# Minibinder edits against a Halobaculum STAS domain-containing protein

The target was a STAS domain-containing protein from Halobaculum.

Target sequence: MSSTTPNAAPNVDRSRDGTCLRVELSGEFEAADVVTAMARARHVAEDCDAEFGVVVDVREFTARGTALAALGEWETFLRMAGATAVVRVGDDDDAVGGADRRASSIEEAERMISQ

Starting binder: SIEELRKRAYELASELLKRAGEEDDNNGFLIAVAARAIAKGEDVEELEKIHEDLVKALEERDPEFAKEIVEVGKEGTVESFLEAALESAEYLLN

This is the structural model for those sequences.
Amino acid sequence: MSSTTPNAAPNVDRSRDGTCLRVELSGEFEAADVVTAMARARHVAEDCDAEFGVVVDVREFTARGTALAALGEWETFLRMAGATAVVRVGDDDDAVGGADRRASSIEEAERMISQ
Amino acid sequence: SIEELRKRAYELASELLKRAGEEDDNNGFLIAVAARAIAKGEDVEELEKIHEDLVKALEERDPEFAKEIVEVGKEGTVESFLEAALESAEYLLN
């Protein structure tokens, strides 16, 4: 159940060449909000036949309850499901992590995934 | 023993997590995440908050069962939260 202020609103998009799935998480997330982001990312990814990497931008992310645990499990699931890489942007928290690498910008993360 | 309970809860929650992810079962994923986090935790205050998340997710799935899980965790001990996590994972796997 989402609260009113400051609502989590995940933004999911593909890079132009289809090699990266971009997930931007901003606001205060409960675990259900992370699952919403997961569902949206899965929907966007259904159009992809090729291998793709995932960029998870957490620069404006604040976790409540089990949201951080949910994010880590989702990142791990993405790798098990075939994502070529999972790159976190902005967060260097090592407590819960499924991401392979960290980057300081989305462009850097996309370069890591492409080459 | 509490160690056996923790191990069993962790195993079933992990199985549920895999199934929920493969089947695109968002509600089941939430339940599995909460149950597995409980199985890994030792801080009673943190476990209580995770238990609340577990109950919320269960209420969307099966309100009557969620009531039973509230009762199971009512003592507020690590053991009671582990029992709640285990029963939740078992319920969804069956």

All structures and binding outcomes here were computed from models rather than measured.

## 1. L30A and D53E

The pair L30A and D53E was favored by the calculation and gave the new working design. On binder helix 2, L30 had rested against target A31, A32 and V35, whereas alanine only grazed the first two. On helix 3, E53 kept the aspartate's hydrogen bonds to target T66, backbone included, and added packing against G65 and T66. Glutamate's longer reach may have outweighed the lost leucine contacts, but neither edit was tested alone.

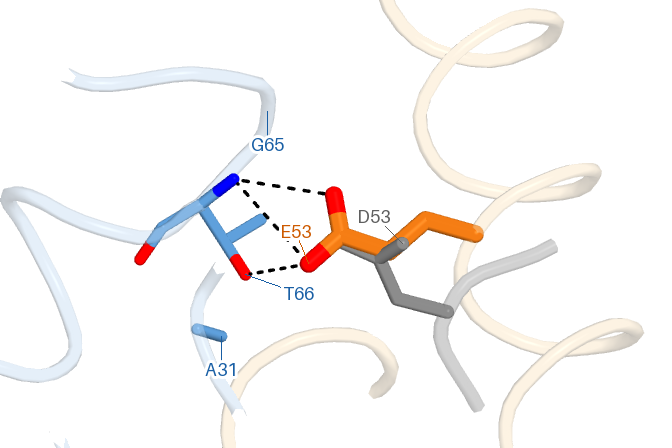
D53E near target A31, G65 and T66, with the old side chain gray, the new one orange and target residues blue. Only one of the repeated predictions is pictured each time, with dashes for its possible hydrogen bonds; the discussion ignores those that don't recur across predictions.

## 2. A34I

With A34I, the binder was predicted to bind worse than the working design. A34, on helix 2, had made no consistent target contact, and the edited binder could not be placed reliably, so contacts did not explain the loss.

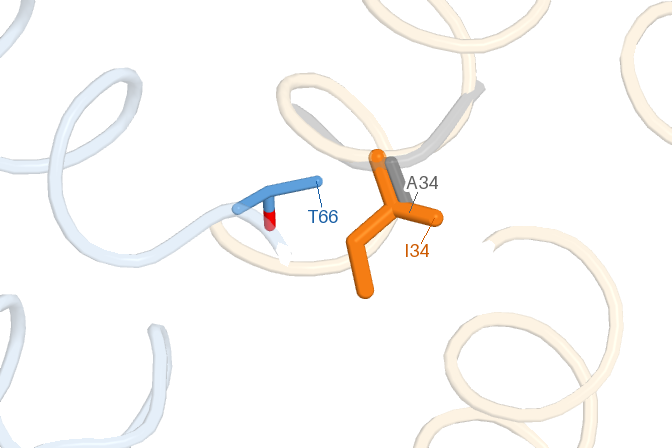
A34I overlaid on the earlier pose, beside target T66.

## 3. E22W and V33Y

Together, E22W and V33Y were strongly disfavored. Binder E22, on helix 1, had only brushed target R42 and F77, while V33, on helix 2, had sat against target A69 and A70. No dependable complex emerged. Tyrosine may have been too large to lie against those alanines, although the tryptophan could also have contributed.

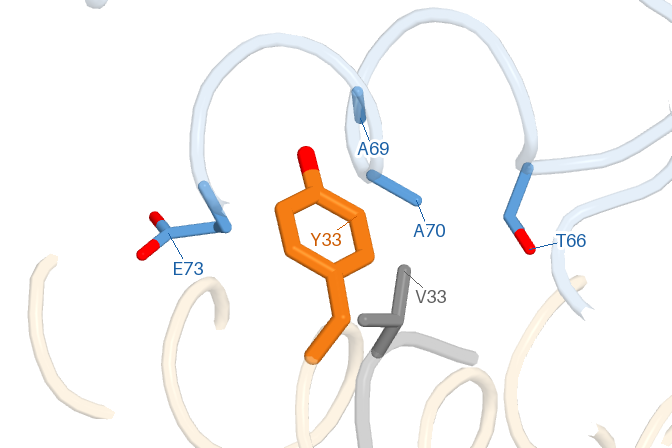
V33Y with target T66, A69, A70 and E73.

## 4. R36K

The R36K design was predicted to bind far better and became the working design. At this helix 2 position, arginine had formed a salt bridge with target E73. Lysine kept the bridge and also packed against E73, suggesting that its slimmer end fitted more closely while supplying the same charge.

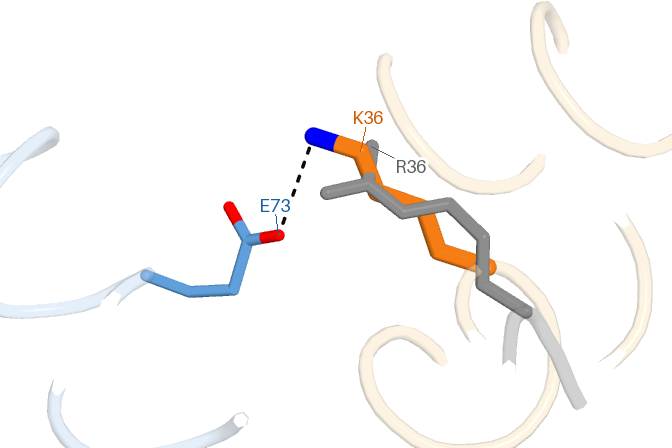
R36K beside target E73.

## 5. I50Y and E53N

Combining I50Y with E53N made predicted binding far worse. Both helix 3 residues had touched target T66, and the new binder's placement was uncertain. A bulky ring at 50 or a shorter, neutral side chain at 53 could each have upset the hold on that target loop.

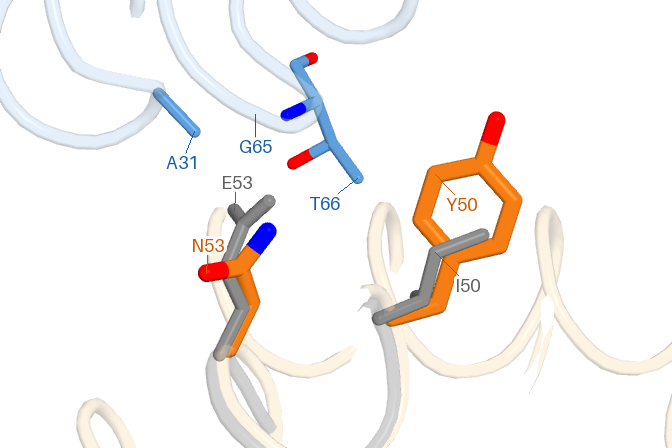
I50Y and E53N overlaid on the earlier pose, with target A31, G65 and T66.

## 6. N26L and E53D

N26L with E53D was heavily disfavored. Binder N26, on helix 2, had lain against target V35, and the model gave no trustworthy new arrangement. Shortening residue 53 may have cost its packing against the target loop. However, aspartate had hydrogen-bonded there in the starting binder, so the leucine may have mattered too.

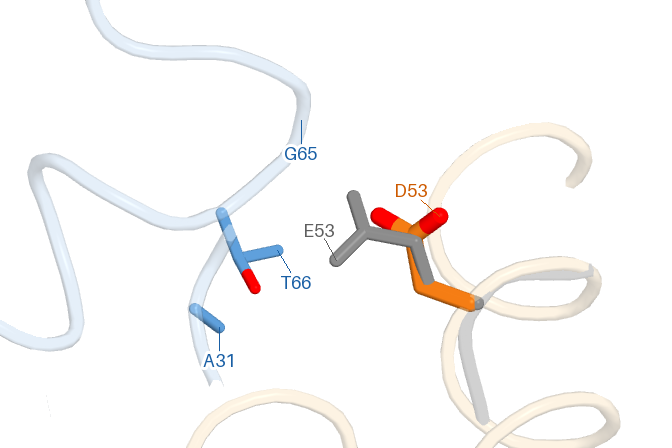
E53D overlaid on the earlier pose, with target A31, G65 and T66.

## 7. G21K and A32G

The design carrying G21K and A32G was predicted to bind worse. On helix 1, K21 kept glycine's backbone hydrogen bond to target R42, reached F77, and formed a salt bridge with E73 and a hydrogen bond to its backbone. Meanwhile, binder V33 lost contact with target E73. Binder position 32 had no lasting target contact in either form, but glycine there may have destabilized helix 2 and offset the gains.

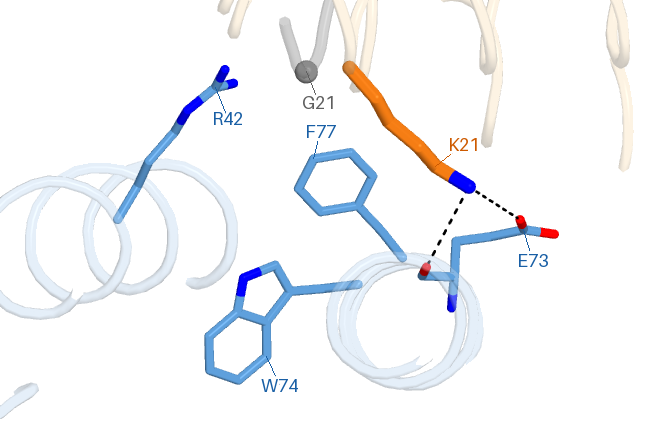
G21K among target R42, E73, W74 and F77.

## 8. E53L

E53L alone was strongly disfavored by the calculation. The binder no longer had a well-defined position on the target. Leucine's side chain could not replace glutamate's hydrogen bonds to target T66, which suggested that this loop needed a polar partner.

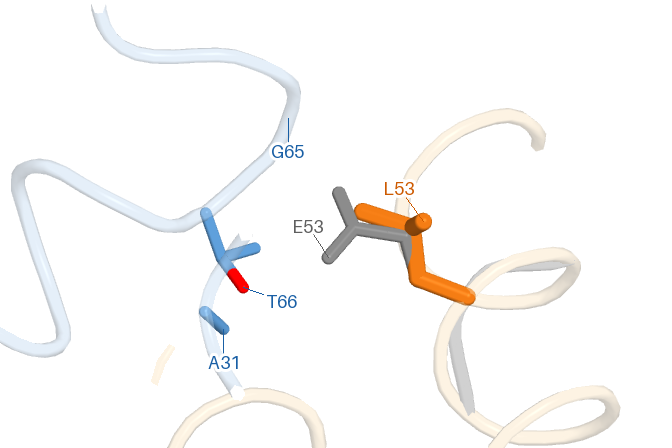
E53L overlaid on the earlier pose, with target A31, G65 and T66.

## 9. F29D

After F29D, predicted binding was far worse. The phenylalanine on binder helix 2 had nestled against target V35, E73 and W74. Aspartate instead met target M38 and F77, with the binder in a different pose. A small, charged group was probably a poor substitute for a ring on this largely nonpolar patch, especially near the acidic E73.

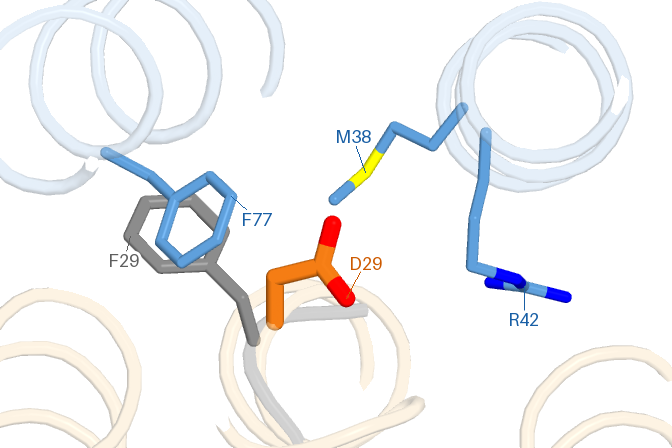
F29D with target M38, R42 and F77, the old binder overlaid on the new pose.

## 10. F29W

F29W was sharply disfavored. Tryptophan kept target V35 and reached M38 but lost E73 and W74. The binder shifted, and its V33 also parted from target E73. Aromatic character evidently was not enough, and the larger ring probably did not fit the same space.

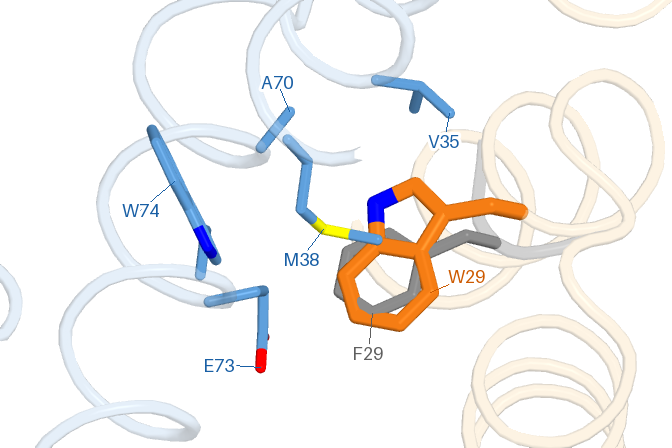
F29W among target V35, M38, A70, E73 and W74.

## 11. L17F and I50L

With L17F and I50L, the binder was predicted to bind far worse. Binder L17, on helix 1, had leaned on target E73, and binder I50 on target T66. Both edits preserved hydrophobicity, so shape may have mattered, but the modeled complex was too uncertain to implicate either one.

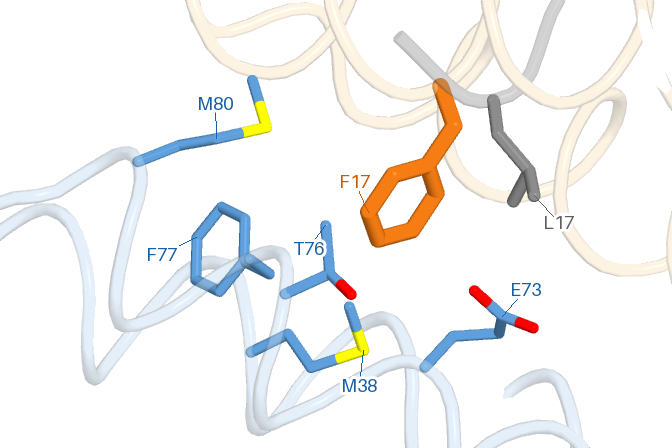
L17F with target M38, E73, T76, F77 and M80.

## 12. K7E and N26Q

K7E with N26Q left predicted binding essentially unchanged, and neither edit was kept. Position 7, on binder helix 1, had no regular target contact before or after. Binder Q26 retained target V35 and extended to A39, with no evident net benefit.

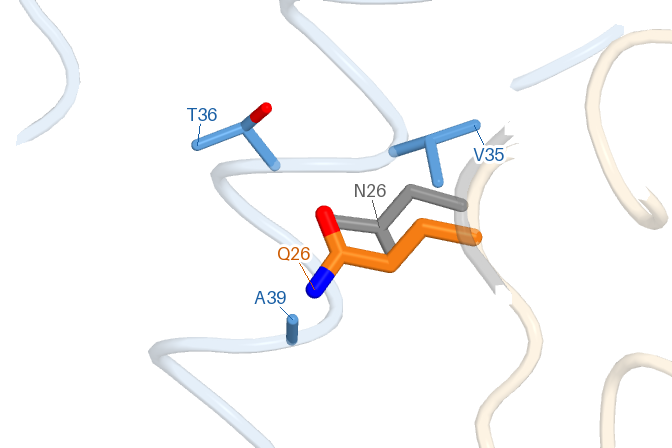
N26Q beside target V35, T36 and A39.

## 13. E22D and E53H

The pairing of E22D and E53H was strongly disfavored. In the working design, E22 touched target F77 and E53 held the target loop at G65 and T66. The new contacts could not be established. Histidine may have matched glutamate's reach and charge poorly, though its effect was inseparable from that of E22D.

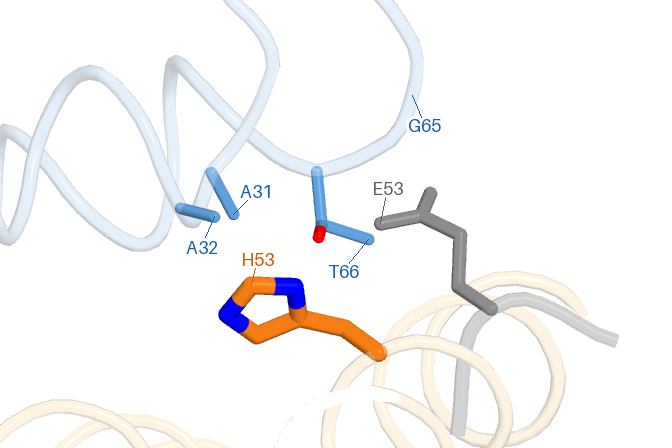
E53H with target A31, A32, G65 and T66.

## 14. N26Y and E53Q

The N26Y and E53Q design was predicted to bind worse. Binder Y26 spread across target V35, M38 and A39, but Q53 lost the hydrogen bonds to target T66 and only skimmed E30, G65 and T66. Binder D24 and F29 gained packing against target R42 and M38, respectively, while binder G21 lost its hydrogen bond to R42. The added packing seemingly did not repay the lost polar contacts.

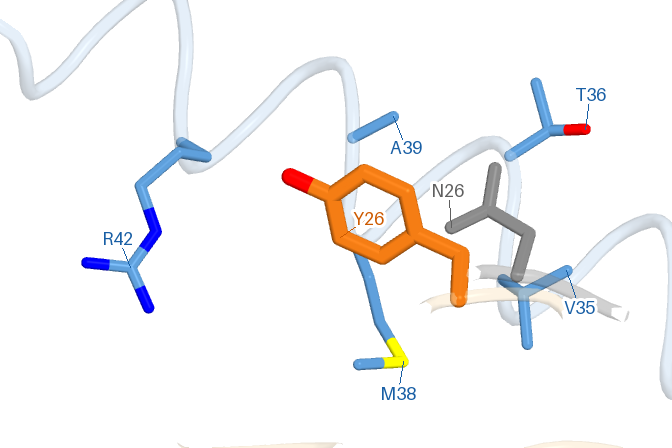
N26Y with target V35, T36, M38, A39 and R42.

## 15. G21M and K36N

G21M plus K36N was heavily disfavored by the calculation. Binder M21 kept the backbone hydrogen bond to target R42 and added contact with F77. Binder N36, short and neutral, scarcely reached target E73, and the salt bridge vanished. Binder F29 and V33 also lost target W74 and E73, respectively. The missing charge was a plausible cause, although it was not tested separately.

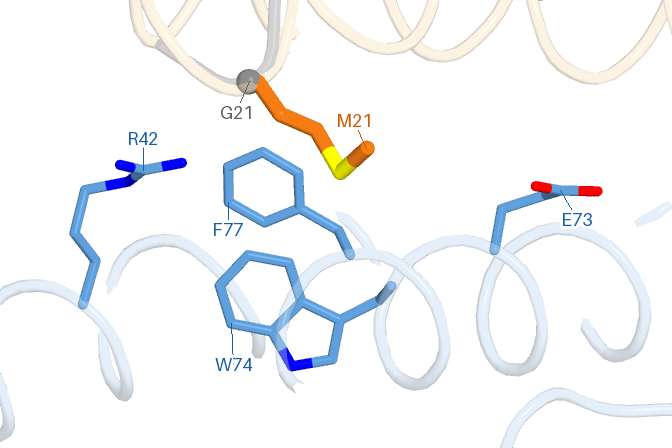
G21M among target R42, E73, W74 and F77.

## 16. F29I

The F29I design was predicted to bind far worse. It had no reliably modeled binding mode. Although hydrophobic, the branched isoleucine presumably could not reproduce the flat ring's fit against target V35, E73 and W74.

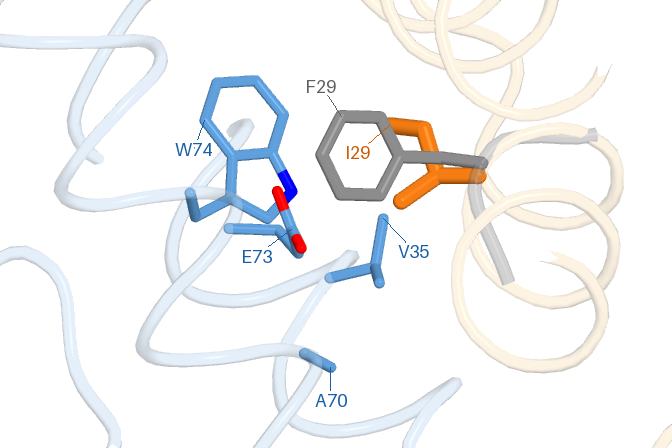
F29I overlaid on the earlier pose, with target V35, A70, E73 and W74.

## 17. A30L and A34I

A30L with A34I was favored, and both edits entered the working design. Binder A30 had only grazed target V35, whereas the restored leucine covered A31, A32 and V35. Binder I34 lightly touched target T66, and binder F29 lost contact with V35. Because A34I alone had been disfavored, leucine seemed the likelier source of the gain, but that comparison preceded R36K, and A30L was never tried alone.

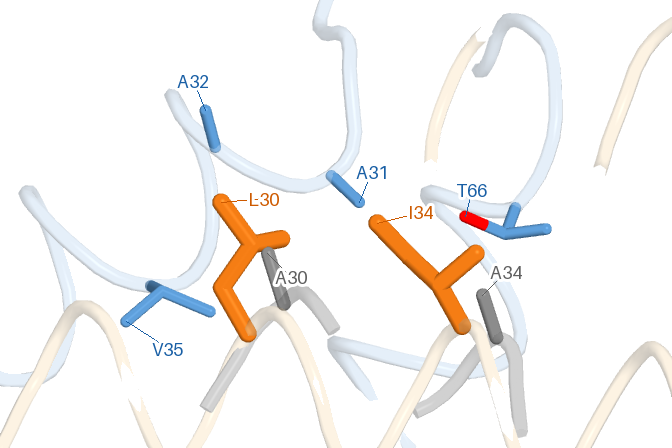
A30L and A34I with target A31, A32, V35 and T66.

## What the target wants from a binder

Design 17 was the best overall and was predicted to bind far better than the starting binder, with a confidently modeled interface. Its net edits were A34I, R36K and D53E.

Final binder: SIEELRKRAYELASELLKRAGEEDDNNGFLIAVIAKAIAKGEDVEELEKIHEELVKALEERDPEFAKEIVEVGKEGTVESFLEAALESAEYLLN

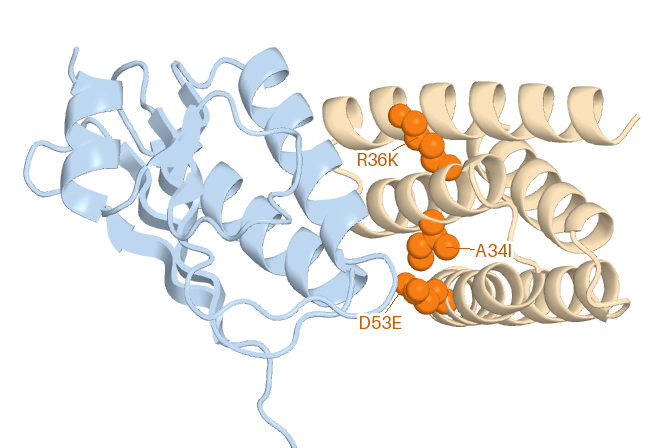
The whole final complex, with the target pale blue, the binder pale orange and side chains that differ from the start as orange spheres.

The predictions favored a closely fitted hydrophobic face on binder helix 2: phenylalanine at 29 against target E73, W74 and F77, leucine at 30 against target A31, A32 and V35, and a compact valine at 33 against target A69, A70 and E73.

They also favored two polar anchors. Lysine at binder position 36 paired with target E73, and glutamate at 53 hydrogen-bonded to the target loop at T66. Around these, binder L17, N26 and I50 lay against target E73, V35 and T66, respectively, while the binder's G21 backbone and acidic D24 held target R42.

The calculations disfavored every replacement tried for binder F29 or E53, as well as paired edits that removed the charge at 36, put glycine at 32, enlarged 17 or 33, or reshaped 50. Extra contacts from positions 21 and 26 brought no net predicted gain in the combinations tried, so the predictions favored preserving the anchors and the hydrophobic fit over simply enlarging the interface.